The target was a putative transcriptional regulator from Gammaproteobacteria.

Target sequence: MDLGQRVARVKQQNIALKPKEFQLLLLLVQNQGRVFHRDELLNKIWGYEAFPSTRTVDNHILHLRQKLPSLNIETHRGVGYRLREEQK

Starting nanobody sequence: EVQLVESGGGLVQPGGSLRLSCAASGYTVSSNTMGWYRQAPGKGREFVAAIFSTGLTVYADSVKGRFTISRDNSKNTVYLQMNSLRAEDTAVYYCAAWERGYIEPAYWGQGTQVTVSS

All structures and effects were predicted by computation, and none was measured experimentally.

The first mutant carried alanine in place of Val58, serine in place of Tyr102 and glycine in place of Glu104 (numbered sequentially along each chain). In the starting nanobody, Val58 of CDR2 lay against target Leu17 and Phe22, while in CDR3 the Tyr102 backbone and Glu104 hydrogen-bonded to target Gln30 and Gln23, respectively. Introducing these substitutions greatly lowered predicted affinity, and the starting design remained the current lead. No reliable pose emerged, possibly because both loops had lost support.

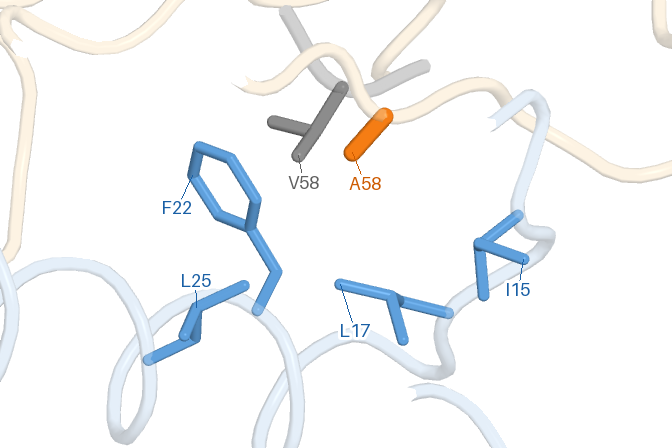
Alanine in place of Val58 is shown near target Leu17 and Phe22, with the old side chain gray, the new one orange and target residues blue. Only one of the repeated predictions is pictured each time, with dashes for its possible hydrogen bonds; a bond that most other predictions lack is treated as absent in the text.

The second mutant had arginine in place of Gly101 and glycine in place of both Tyr102 and Glu104, altering CDR3 residues that bonded to target Gln30 and Gln23. The changes hurt predicted binding. The complex could not be modelled confidently, although moving the glycines may have changed the loop's preferred shape.

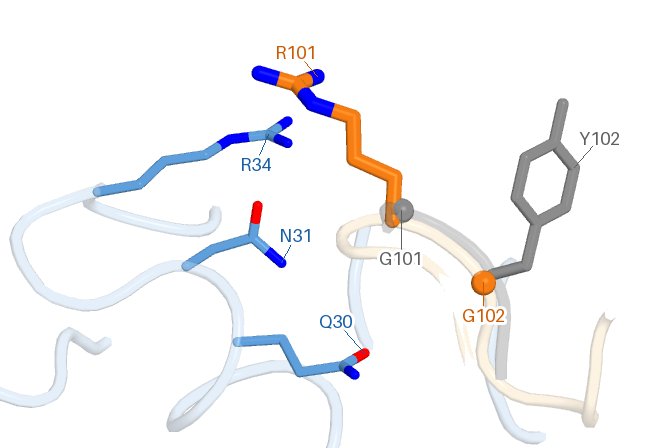
Arginine in place of Gly101 and glycine in place of Tyr102 appear near target Gln30.

Next came glutamine in place of Thr57, which grazed target Gln13 and Ile15; valine in place of Trp98, which covered target Phe22 and Leu26; and glutamine in place of Glu99, whose backbone bonded to target Gln30. This mutant gave a large predicted affinity loss. Its placement was uncertain, leaving reduced hydrophobic coverage as one possible cause.

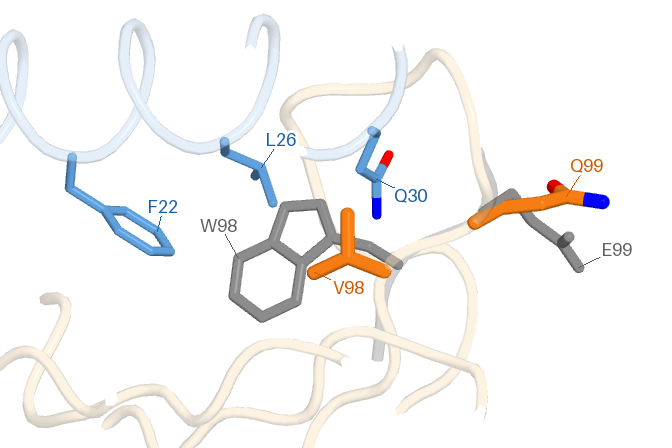
Valine in place of Trp98 and glutamine in place of Glu99 appear with target Phe22, Leu26 and Gln30.

The fourth mutant combined leucine in place of both Phe52 and Ile103 with alanine in place of Val58. Binder Phe52 had contacted target Phe22, Leu25, Leu26 and Val29, and Ile103 had met target Gln23, Leu27 and Ile45. Introducing the set lowered predicted affinity. Binder Leu52 no longer reached target Leu26, although Leu103 did, and Ala58 kept its partners. Thinner packing and loss of the Glu99 bond to target Gln30 may have outweighed a new Leu103 backbone bond to target Gln23.

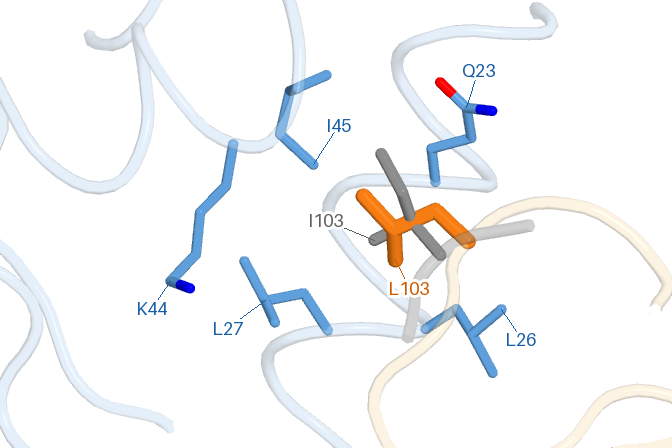
Leucine in place of Ile103 appears among target Gln23, Leu26, Leu27 and Ile45.

Valine in place of Thr33, a CDR1 residue touching target Leu26, was then combined with alanine in place of Val58 and serine in place of Tyr102. The changes hurt predicted binding. No dependable pose was available to explain this, although two substitutions were shared with the first mutant.

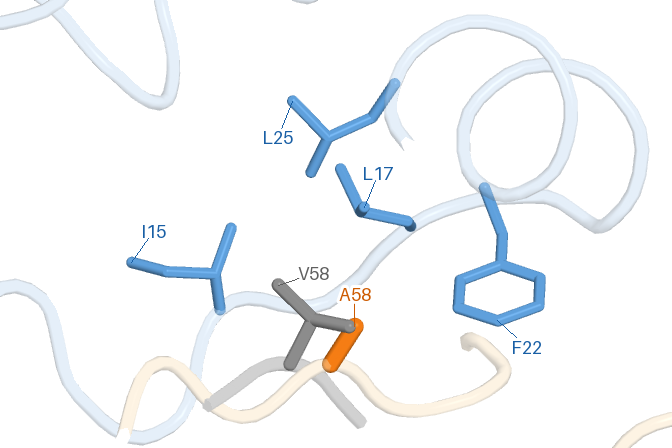
Alanine in place of Val58 appears with target Ile15, Leu17, Phe22 and Leu25.

The sixth mutant had methionine in place of Val58, beside target Leu17 and Phe22, and serine in place of Glu99, beside target Gln30. It showed a predicted affinity loss. Its contacts were unresolved, but flexible methionine may have fitted less well than compact, branched valine.

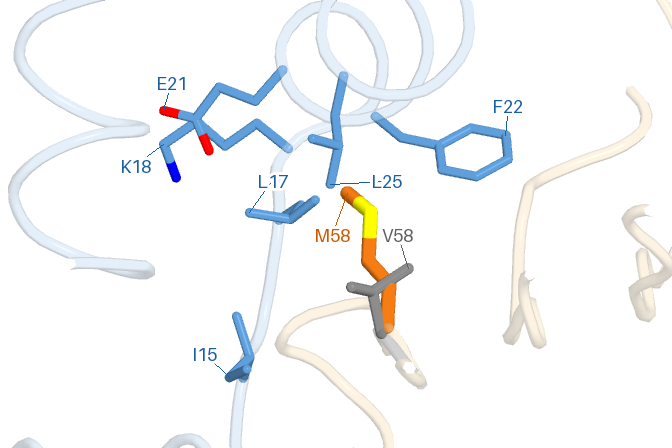
Methionine in place of Val58 is overlaid on the earlier pose near target Leu17 and Phe22.

Isoleucine in place of Phe52 accompanied leucine in place of Tyr102, removing aromatic residues that met the target helix between Phe22 and Gln30. Introducing the pair lowered predicted affinity. No convincing pose was found; isoleucine perhaps could not span the helix as the ring had.

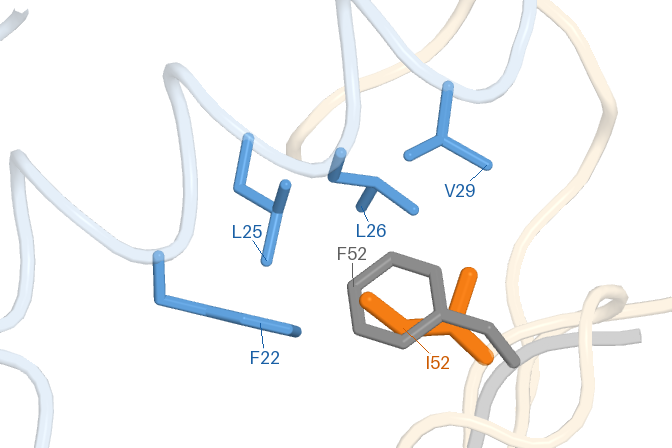
Isoleucine in place of Phe52 appears with target Phe22, Leu25, Leu26 and Val29.

The eighth mutant carried glycine in place of Leu56, which rested on target Leu68, with alanine in place of Val58 and arginine in place of Gly101. These changes severely hurt predicted binding. The geometry was uncertain, but trimming two CDR2 side chains plausibly reduced packing and loosened the loop.

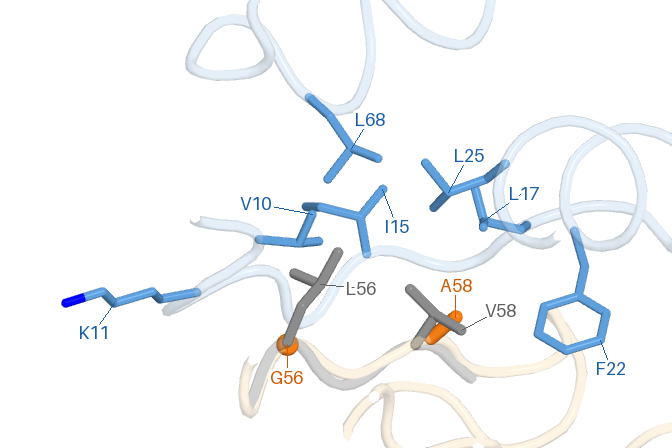
Alanine in place of Val58 and glycine in place of Leu56 appear near target Leu17, Phe22 and Leu68.

Serine in place of Thr54, which had no consistent target contact, was tested with alanine in place of Val58 and glutamine in place of Glu99. The result was a large predicted affinity loss. No pose was trustworthy. Because the other substitutions were conservative, suspicion fell on Ala58, although Gln99 had also appeared in a poor mutant.

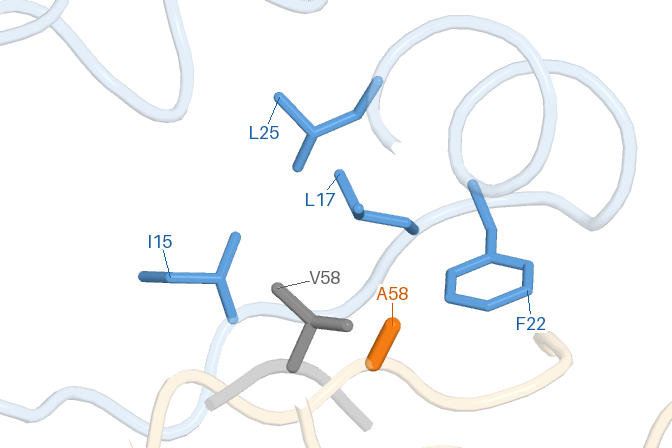
Alanine in place of Val58 is drawn beside target Leu17 and Phe22.

The tenth mutant had serine in place of Thr57, methionine in place of Tyr59 and asparagine in place of Tyr102. Binder Thr57 had only brushed the target, whereas the Tyr59 backbone paired with target Ile15 and Leu17. Introducing these substitutions raised predicted affinity, and the mutant became the current lead. Ser57 hydrogen-bonded to target Gln13 and Asn14 and paired with the backbone of target Asn14 and Ile15. Met59 preserved the existing pairing and touched target Asn14. The binder's Gly55 and Ile69 backbones gained bonds to target Gln13 and Asn14, respectively, while Asn102 lacked the bond to target Gln30. Slimmer side chains probably let CDR2 settle closer to the target strand.

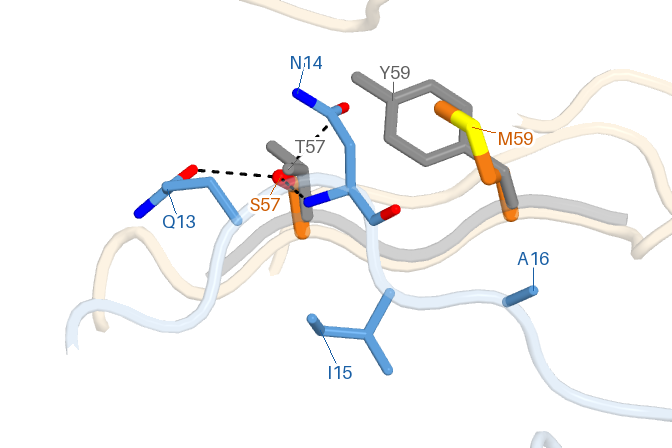
Methionine in place of Tyr59 and serine in place of Thr57 appear along target Gln13 to Ala16.

On this background, tyrosine in place of Trp98, over target Phe22 and Leu26, was paired with tryptophan in place of Asn102, which skimmed target Leu26 and Gln30. The changes were roughly neutral for predicted binding and were not retained. Tyr98 kept the same partners, suggesting that either ring could serve, and Trp102 restored the backbone bond to target Gln30 without evident net benefit.

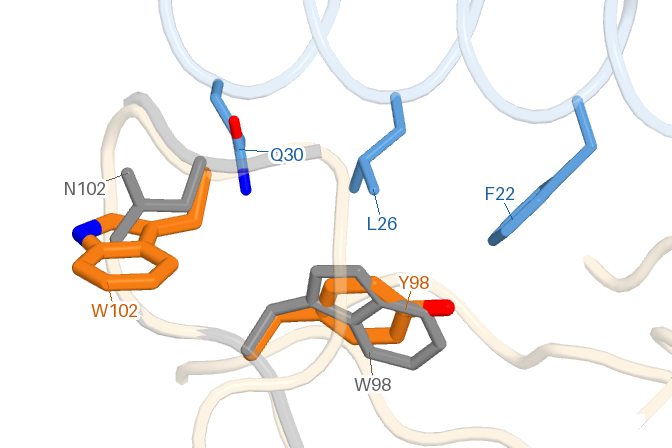
Tyrosine in place of Trp98 and tryptophan in place of Asn102 appear with target Phe22, Leu26 and Gln30.

The twelfth mutant had leucine in place of Phe52 and aspartate in place of Trp98, both on the target helix, plus histidine in place of Thr54, now just reaching target Gln32. It gave a large predicted affinity loss. No clear pose emerged, but burying a carboxylate against target Phe22 and Leu26 would probably have been costly.

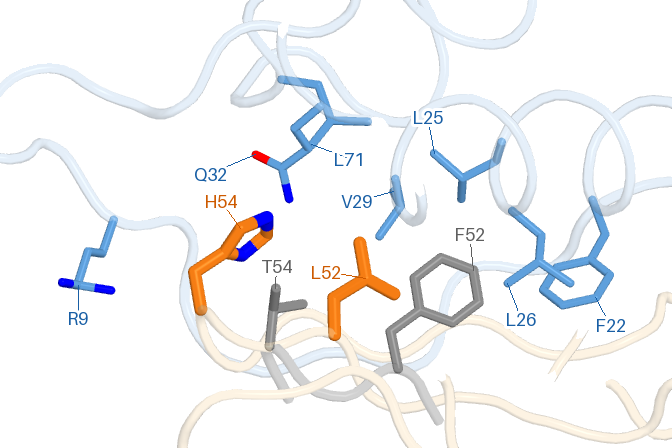
Leucine in place of Phe52 and histidine in place of Thr54 appear near target Leu25, Val29 and Gln32.

Threonine in place of Ser57 and tyrosine in place of Met59 then restored the original residues along the target strand, with alanine in place of Val58 between them. Introducing these sharply lowered predicted affinity. Thr57 lacked serine's backbone pairing, and Ala58 lost target Phe22. The bonds from binder Gly55 and Ile69 disappeared, as did the salt bridge from binder Asp61 to target Lys18, suggesting that this segment anchored its neighbors.

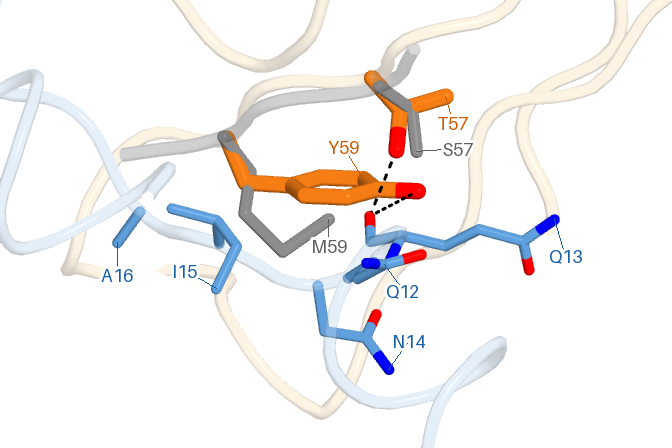
Tyrosine in place of Met59 and threonine in place of Ser57 appear along target Gln12 to Ala16.

The fourteenth mutant had leucine in place of Ala50 and methionine in place of Phe52, both of which had touched target Phe22. The changes hurt predicted binding. Leu50 kept that contact, Met52 lost it, and the nanobody shifted, with Ser57 trading bonds to target Gln13 and Asn14 for one to target Arg9. Extra bulk at position 50 may have displaced CDR2.

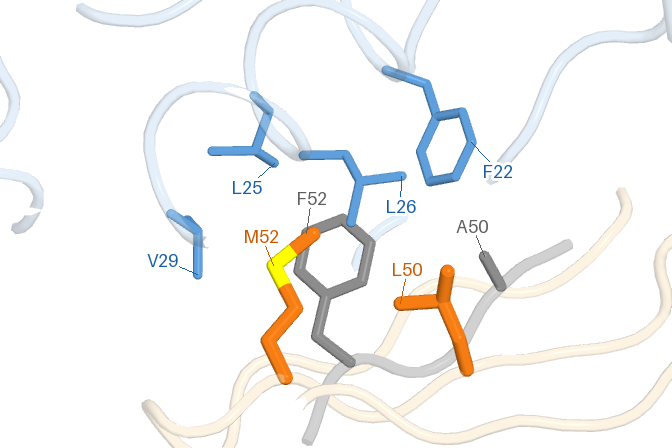
Methionine in place of Phe52 and leucine in place of Ala50 appear with target Phe22, Leu25, Leu26 and Val29.

Lysine in place of Ala50 and methionine in place of Trp98, both facing target Phe22, were combined with threonine in place of the strand-pairing Ser57. This mutant showed a large predicted affinity loss. It could not be placed reliably, but a long, charged residue at position 50 and disturbed strand pairing were both plausible causes.

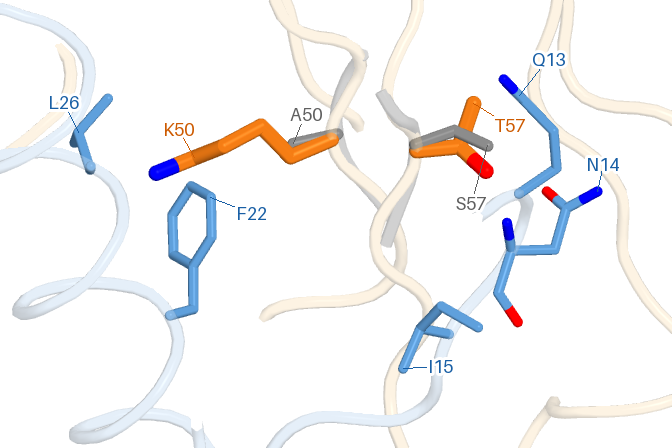
Threonine in place of Ser57 and lysine in place of Ala50 are overlaid on the earlier pose near target Asn14 and Phe22.

The sixteenth mutant carried glutamine in place of Leu56, by then against target Gln12; leucine in place of Trp98, on target Phe22 and Leu26; and threonine in place of Ile103, on target Gln23 and Leu27. Introducing them raised predicted affinity, making this the current lead. Gln56 made only glancing contacts, Leu98 touched target Leu26, and Thr103 touched target Leu26 and Leu27. Binder Asp61 gained backbone pairing with target Leu17, Met59 reached target Ala16, and Thr33 exchanged packing on target Leu26 for a bond to target Gln30. Binder Phe52 lost target Phe22 and Leu26, so better strand pairing may have outweighed reduced helix coverage, though no single substitution could be credited.

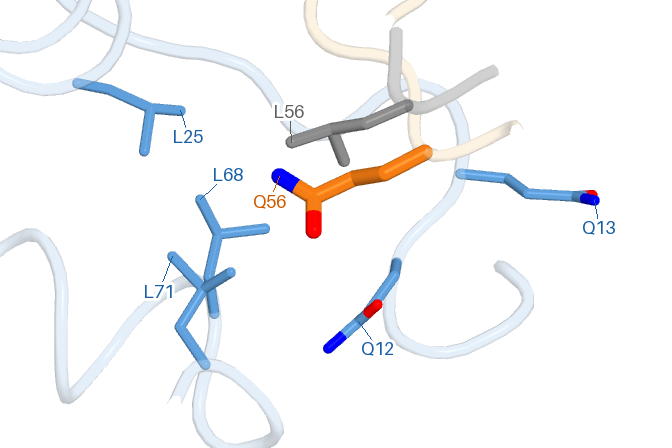
Glutamine in place of Leu56 appears near target Gln12, Leu68 and Leu71.

Isoleucine was then put in place of both Met59, which lay on target Asn14 and Ala16, and Thr103, which met target Leu26 and Leu27. The changes helped predicted binding and were retained. Ile59 preserved the packing and backbone bonds, Ile103 additionally reached target Gln30, and binder Asp61 settled against target Lys18. Isoleucine's preference for strands at position 59, its greater hydrophobicity at 103, or both could have accounted for the gain.

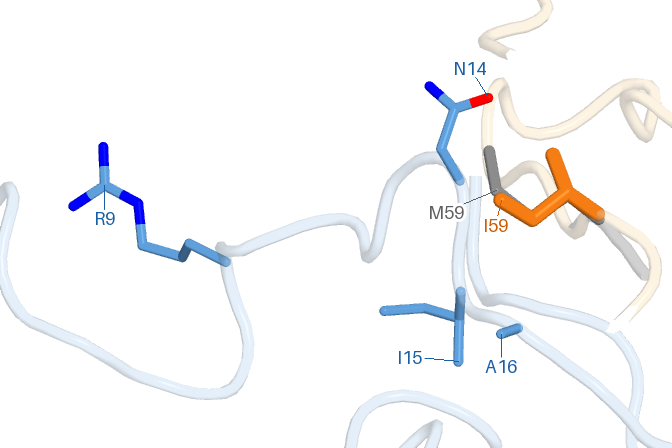
Isoleucine in place of Met59 appears with target Asn14, Ile15 and Ala16.

This mutant was the best overall, with far better predicted binding than the starting nanobody and an interface modelled with moderate confidence.

Final sequence: EVQLVESGGGLVQPGGSLRLSCAASGYTVSSNTMGWYRQAPGKGREFVAAIFSTGQSVIADSVKGRFTISRDNSKNTVYLQMNSLRAEDTAVYYCAALERGNIEPAYWGQGTQVTVSS

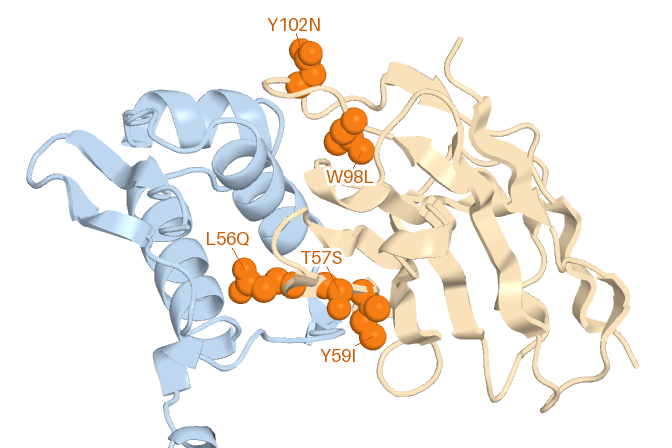
The final complex is shown with the target pale blue, the binder pale orange and side chains differing from the start as orange spheres.

Overall, the predictions favored a binder that paired its backbone with target residues 12 to 17, using small serine at 57, valine at 58, isoleucine at 59 and aspartate at 61. Polar Gln56 complemented this edge in the final model, bonding to target Gln12 and Ser70. The target helix was best matched by nonpolar side chains: binder Phe47 and small Ala50 on target Phe22, Phe52 on target Leu25 and Val29, Leu98 on target Leu26, and Ile103 on target Leu26 and Leu27. Binder Thr33 and the CDR3 backbone at 99, 101 and 102 hydrogen-bonded to target Gln30, and neither 98 nor 102 needed to be aromatic.

The predictions disfavored mutants with alanine or methionine at binder position 58, a return to threonine at 57, bulky residues at 50, nonaromatic residues at 52, aspartate at 98, or replacements of Glu99, Gly101 or Glu104. Because every substitution was tested alongside others, these individual preferences remained inferences.